# Nanobody substitutions at an interface with the copper chaperone PCu(A)C

The target was the copper chaperone PCu(A)C from Burkholderiales, or possibly one domain of it. Its site comprised strands and adjoining loops, with prolines lying among charged side chains.

Target sequence: MSASPLPRRHLLLAASAAYLGLARPARACEFFSSHLRIWHPWTRTARVDADTAVLCMRFDEVQRADRLIGVETPVAAGARLAGRAAPAKAQSLSLPIQPGQTLELTENGLHIELLDLQQPLQIGRSYPLRLIFELAEPVNATLTVDFAGLR

Starting nanobody (VHH) sequence: EVQLVESGGGLVQPGGSLTLSCAASGFTVSSDDMAWYRQAPGKKRELVAGIFSDGLKFYMDSVKGRFTISRDNAKNSVYLQMNSLRAEDTAVYYCARRARVGGQASRFDVSWGQGTLVTVSS

In silico complex, binder last:
């Protein structure tokens, strides 16, 4: 069955925003640059003594190529690519994102590690997250702390 | 030498208001990222609100709509206006600065003030 609801949803969102000239209420977990959508930045790392946190999210609706080159949050001192297929010595964050791609960062795959946490992250809370791209302007997103073991 | 001096804390009743001030020296507040944290007795320090060097403000959900951060470049100061205060806002409030180098936030150059106590009690 080739009729996927995903393409219709993408078209409806884009058409609504363009047609009315009004800001459509974004879903709580979605954020946009001029090139792509960021879906659901989250972590399960809520241990009181954690030094790092695993940051997951999805990039999709990619209309133009870009590259994630920075991740900033007041609650961490730095960020790097980590996990499966990450560079062994990541000197600086550099994650290319291509048109037509759905790129998902996952706990057991490629993800971002937030480094040197400045405070514990609390379950059920959200924190500021700034995503820095090579070409598009920075995106002000939200990092959500999910319950451990629940997906 | 970077210094951050908080002031304006005190005792206030629930529903009351306070303005905290952070006087900075040794750097320009508009060049760096500034934030307020708080630490309640027996708890770990937590983020409250902040302002990036480019002027973008952020607030934690627990204070959004009640607290307002602002920056006065002429006085090299950052302020936290706290309205509709609640008992759970009782804490020592700390001003924090993260340096930016070449437009990027530094991983290592973070400075803290000594804190100012806010007590919300009926």

All structures and effects on binding were computed, and none was measured experimentally. Numbering is sequential along each chain and follows no antibody scheme.

In the starting model, binder Leu47 and Phe58 rested against target Pro74 and Pro128. Binder Glu46, Asp54 and Arg100 formed salt bridges with target Arg125, Arg130 and Glu72, respectively. The interface thus drew on the framework and on the variable loops CDR2 and CDR3. Each candidate carried substitutions in the binder and was compared with its template, the best design up to that point.

## Candidate 1: leucine 56 to serine, phenylalanine 58 to leucine

Predicted affinity fell with leucine 56 to serine plus phenylalanine 58 to leucine. In the template's CDR2, Leu56 met target Asn140 and Phe58 covered the target's proline pair. The candidate could not be placed reliably, perhaps because it offered less nonpolar surface, although neither substitution could be blamed alone.

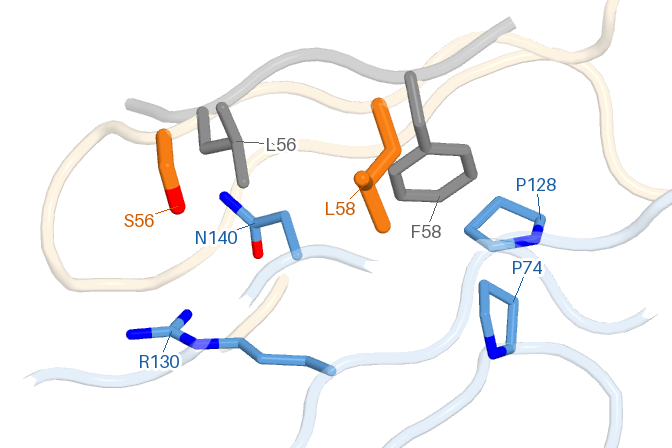
Binder leucine 56 to serine and phenylalanine 58 to leucine, with old side chains gray, new ones orange, and target Pro74, Pro128, Arg130 and Asn140 blue. Each close-up shows one of several predicted models, with close polar atoms joined by dashes; the discussion ignores those that don't recur across predictions.

## Candidate 2: arginine 107 to methionine

Applied to the template, arginine 107 to methionine disfavored predicted binding. Arg107, in CDR3, had lain against target Ala77 and Gly78 and hydrogen-bonded to the backbone of target Ala79. Methionine cannot donate that bond, which may explain why no dependable binding mode emerged.

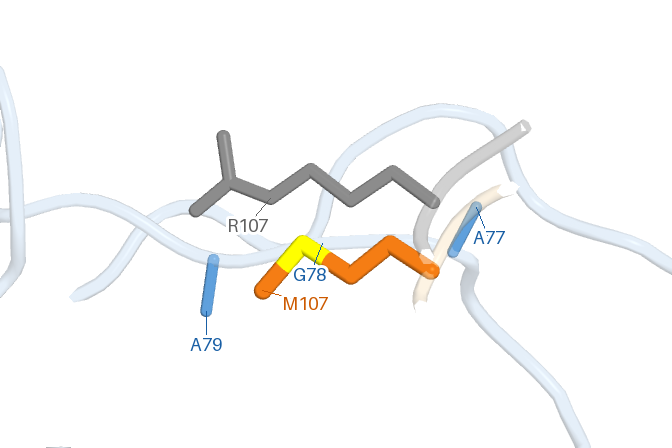
Binder arginine 107 to methionine, beside target Ala77, Gly78 and Ala79.

## Candidate 3: arginine 107 to aspartate

With arginine 107 to aspartate, modelled binding went down. The candidate's placement was uncertain, but a short, negative side chain would be expected to supply neither arginine's reach nor its hydrogen bond to the target backbone.

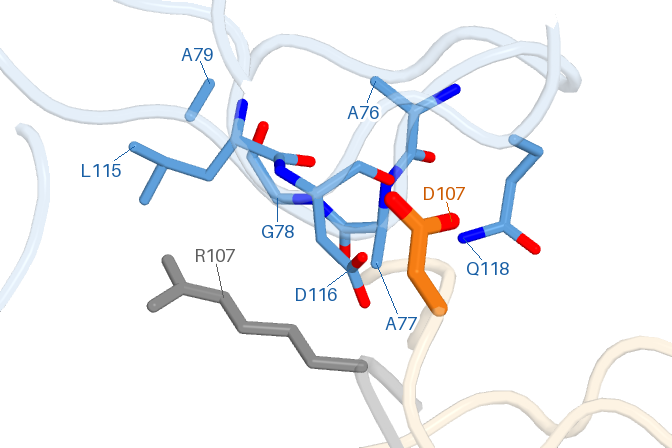
Binder arginine 107 to aspartate, overlaid on the template's pose near target Ala77, Gly78, Ala79 and Asp116.

## Candidate 4: phenylalanine 58 to valine

Computed affinity was lower for phenylalanine 58 to valine. Aromatic rings stack well against proline, and valine was probably too short to span target Pro74 and Pro128. The model gave no trustworthy new contacts.

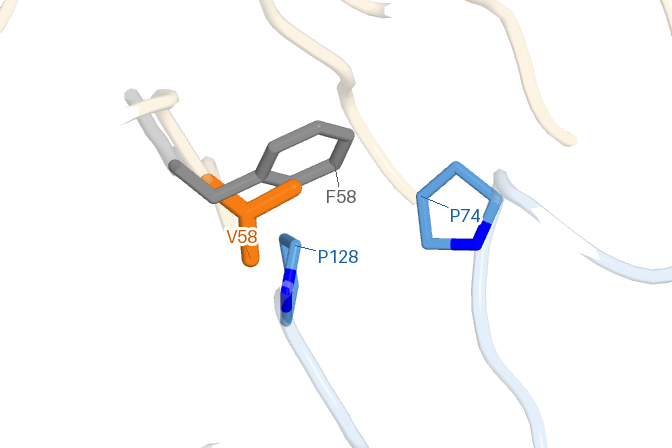
Binder phenylalanine 58 to valine, with target Pro74 and Pro128.

## Candidate 5: phenylalanine 58 to glycine

Introduced into the template, phenylalanine 58 to glycine was predicted to disfavor binding. Glycine left no side chain to cover the target prolines and may also have loosened the binder's backbone. The complex was poorly defined, and the starting design remained the template.

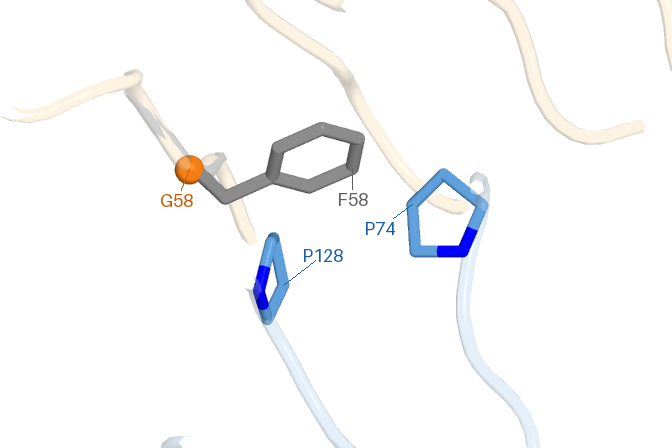
Binder phenylalanine 58 to glycine, overlaid on the template's pose beside target Pro74 and Pro128.

## Candidate 6: leucine 56 to phenylalanine, alanine 105 to proline

With leucine 56 to phenylalanine and alanine 105 to proline, predicted binding went up. Binder Phe56 kept the contact with target Asn140, while Pro105 in CDR3 settled against target Glu72, which alanine had only grazed. Binder Arg98 also gained a hydrogen bond to target Gln118. Proline may have stiffened the loop, but the two contributions were not separated. Both substitutions were carried forward.

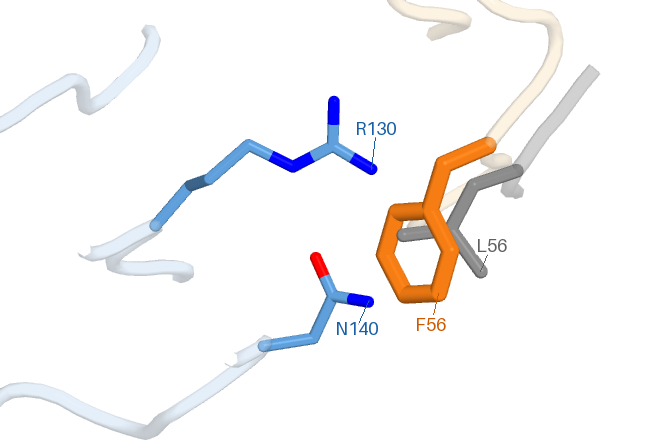
Binder leucine 56 to phenylalanine, near target Arg130 and Asn140.

## Candidate 7: arginine 98 to threonine

Predicted affinity rose sharply for arginine 98 to threonine. Arg98, in CDR3, had contacted target Ala77 and Gln118, whereas threonine made no persistent target contact and the nanobody shifted. Binder Arg45 now hydrogen-bonded to the backbone of target Gln118, binder Ser106 paired backbone to backbone with target Ala79, and binder Phe108 met target Glu72.

In exchange, binder Pro105 left target Glu72, and binder Arg107 lost its packing against target Ala77 and Leu115. Removing the bulky arginine plausibly allowed a better overall fit. Thr98 joined the template.

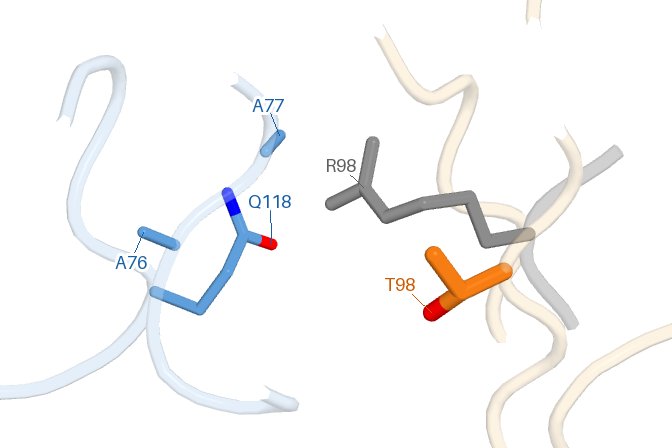
Binder arginine 98 to threonine, with target Ala76, Ala77 and Gln118.

## Candidate 8: phenylalanine 52 to glutamine

Applied to the template, phenylalanine 52 to glutamine strongly disfavored modelled binding. This CDR2 ring had pressed against target Pro128 and Arg130. Flexible, polar glutamine probably could not replace its flat face, and no convincing complex was obtained.

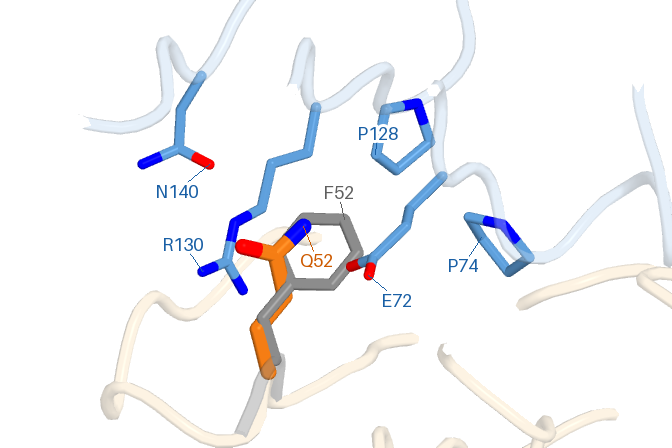
Binder phenylalanine 52 to glutamine, overlaid on the template's pose near target Pro74, Pro128 and Arg130.

## Candidate 9: aspartate 54 to tryptophan

With aspartate 54 to tryptophan, computed binding dropped steeply. Asp54, in CDR2, had formed the salt bridge with target Arg130. Tryptophan removed the charge and added bulk, either of which might explain why the nanobody's position became uncertain.

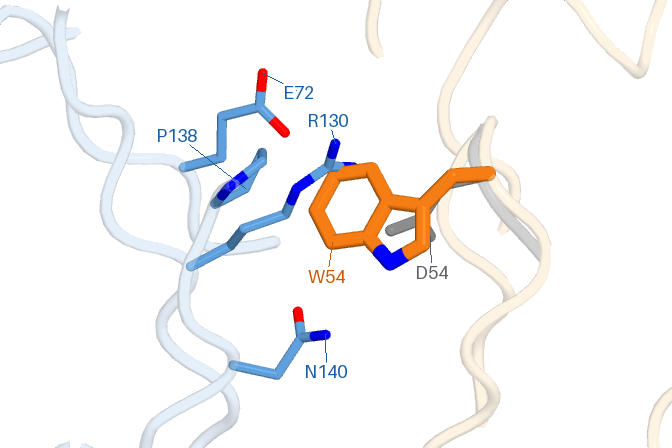
Binder aspartate 54 to tryptophan, overlaid on the template's pose near target Glu72, Arg130, Pro138 and Asn140.

## Candidate 10: glutamine 104 to serine, proline 105 to serine

Predicted affinity was essentially flat for glutamine 104 to serine plus proline 105 to serine. In CDR3, Gln104 had brushed target Ser92, and Pro105 had rested on target Gly70. The serines hydrogen-bonded to the backbones of target Gln91 and Ile69, respectively. Binder Ser106 also bonded to the Gln91 backbone, and binder Phe108 reached target Gly78. The costs of shedding water and ordering a looser loop may have offset these gains. Neither substitution was kept.

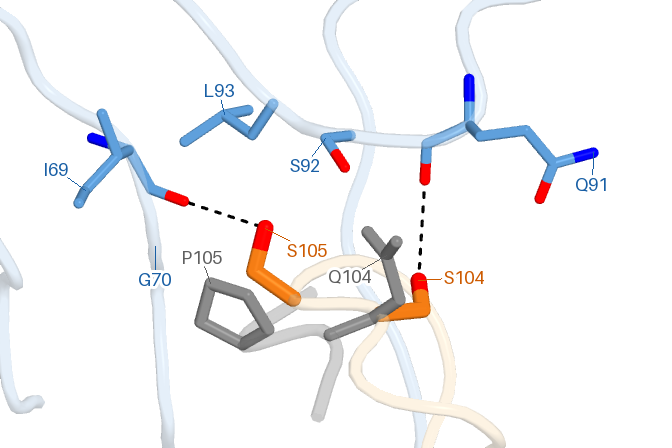
Binder glutamine 104 and proline 105 to serine, with target Ile69, Gly70, Gln91 and Ser92.

## Candidate 11: aspartate 54 to tyrosine

Placed in the template, aspartate 54 to tyrosine heavily disfavored predicted binding. No reliable arrangement was found. Tyrosine can stack against arginine, but here it apparently could not replace the charge pairing with target Arg130.

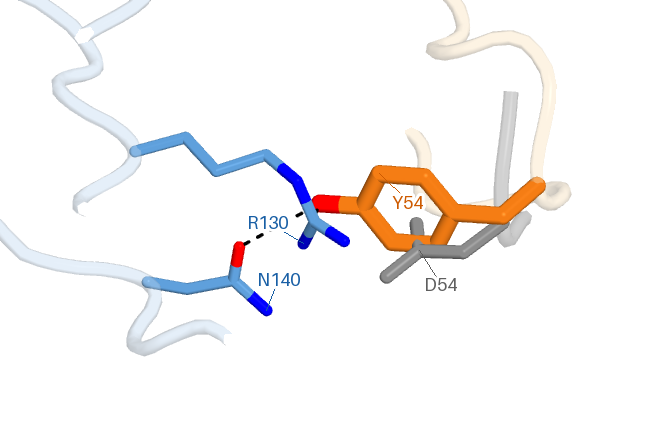
Binder aspartate 54 to tyrosine, beside target Arg130 and Asn140.

## Candidate 12: phenylalanine 58 to isoleucine

With phenylalanine 58 to isoleucine, modelled binding went far down. The packing against target Pro74 and Pro128 gave way to an ill-defined complex. As with valine, nonpolar character alone seemed insufficient, suggesting that the ring's size and shape mattered.

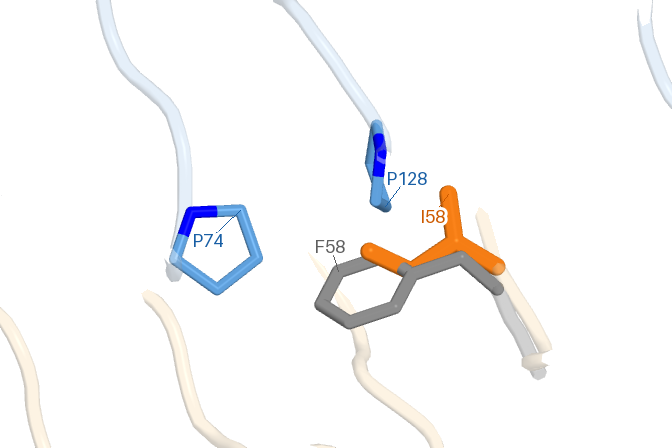
Binder phenylalanine 58 to isoleucine, with target Pro74 and Pro128.

## Candidate 13: arginine 107 to lysine, phenylalanine 108 to isoleucine

Computed affinity declined for arginine 107 to lysine plus phenylalanine 108 to isoleucine. Arginine had only skimmed target Ala77, Gly78, Leu115 and Asp116, whereas lysine leaned on Asp116. Binder Ile108 kept the backbone hydrogen bond with target Ala77 but lost the ring's packing against target Glu72 and Ala77. The bond between binder Ser106 and target Ala79 also disappeared. These losses probably outweighed the lysine contact.

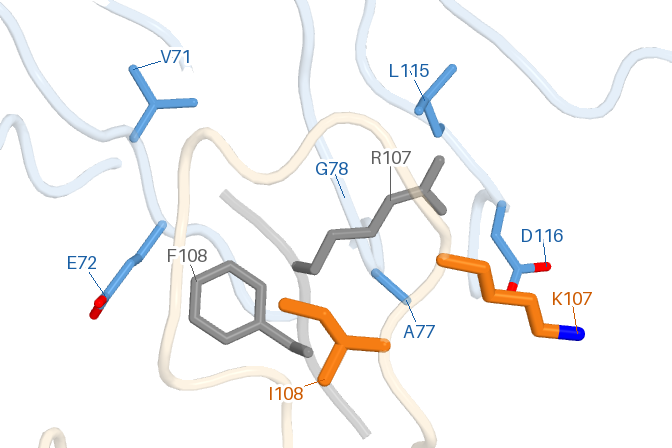
Binder arginine 107 to lysine and phenylalanine 108 to isoleucine, with target Glu72, Ala77 and Asp116.

## Candidate 14: phenylalanine 56 to arginine, phenylalanine 108 to tyrosine

Applied together, phenylalanine 56 to arginine and phenylalanine 108 to tyrosine strongly disfavored predicted binding. Binder Phe56 had contacted target Asn140, and binder Phe108 had covered target Glu72 and Ala77. A positive charge near target Arg130 or a poorly accommodated hydroxyl could have been responsible, but without a credible pose the cause remained open.

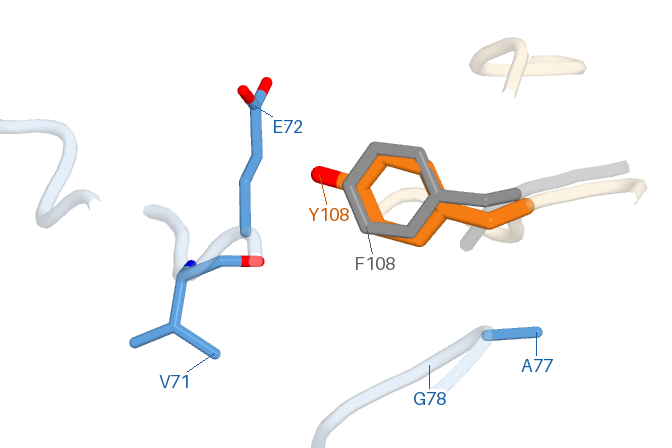
Binder phenylalanine 108 to tyrosine, overlaid on the template's pose near target Val71, Glu72, Ala77 and Gly78.

## Candidate 15: aspartate 54 to leucine

With aspartate 54 to leucine, expected binding fell greatly. Leucine is closer to aspartate in size than the aromatic replacements were, yet it too left the complex unresolved. The lost salt bridge to target Arg130 was the likeliest common cause.

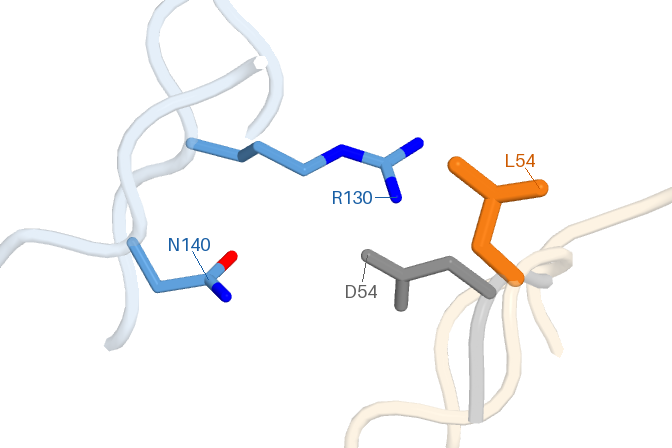
Binder aspartate 54 to leucine, near target Arg130 and Asn140.

## Candidate 16: arginine 107 to glycine

Predicted affinity was much lower for arginine 107 to glycine. No well-defined binding mode remained, which arginine's faint contacts in this template did not explain. Glycine may have made CDR3 too mobile to hold the neighboring backbone hydrogen bonds.

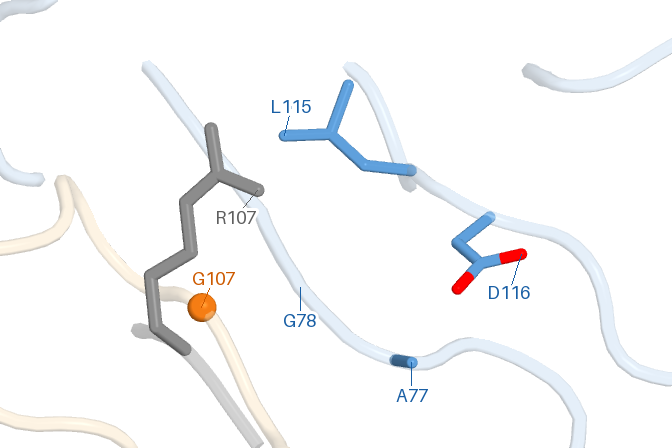
Binder arginine 107 to glycine, with target Ala77, Gly78, Leu115 and Asp116.

## Candidate 17: phenylalanine 56 to valine

Applied to the template, phenylalanine 56 to valine favored predicted binding. The ring had lain against target Asn140, while valine only grazed that residue and target Arg130. Elsewhere, binder Phe108 gained contact with target Val71, and framework Trp112 with target Gln118. The smaller side chain may have let these other regions sit closer. Val56 was retained.

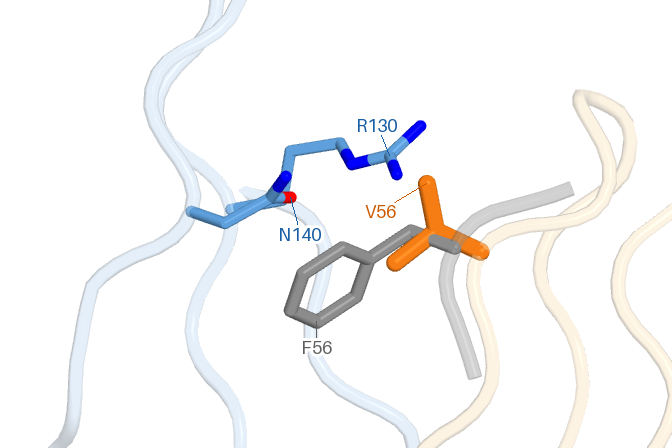
Binder phenylalanine 56 to valine, beside target Arg130 and Asn140.

## The resulting design and the target's preferences

Candidate 17 was the best overall, with predicted binding far better than that of the start. It carried leucine 56 to valine, arginine 98 to threonine and alanine 105 to proline.

Final sequence: EVQLVESGGGLVQPGGSLTLSCAASGFTVSSDDMAWYRQAPGKKRELVAGIFSDGVKFYMDSVKGRFTISRDNAKNSVYLQMNSLRAEDTAVYYCARTARVGGQPSRFDVSWGQGTLVTVSS

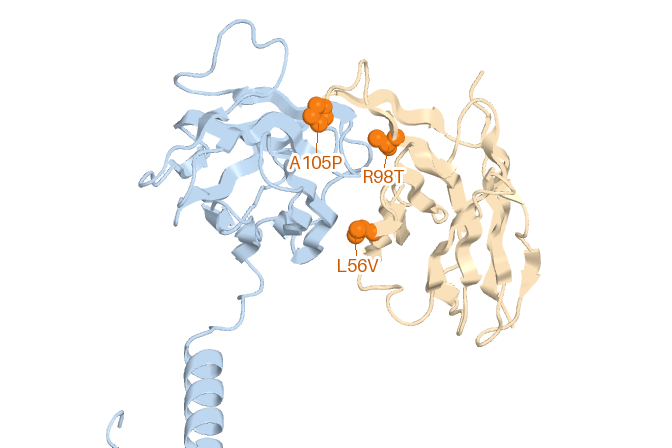
The whole final complex, with the target pale blue, the binder pale orange and the side chains that differ from the start as orange spheres.

The predictions favored phenylalanine at binder positions 52 and 58, covering target Pro74, Pro128 and Arg130, and a negative aspartate at 54 to pair with Arg130. In CDR3, they favored threonine over arginine at 98, arginine retained at 107, and backbone hydrogen bonds from Pro105, Ser106 and Phe108 to target Val71, Ala79 and Ala77, respectively. The Phe108 ring added packing, although it was never varied alone, and serines at 104 and 105 were tolerated together. Binder Tyr37, Glu46, Leu47, Met60 and Arg100 also supported the interface but were not varied.

The predictions argued against replacing the rings at binder positions 52 and 58 with smaller or polar side chains, and against removing the charge at 54. At 56 and 98, they favored compact side chains that made little contact themselves but appeared to let the rest of the binder fit the target better.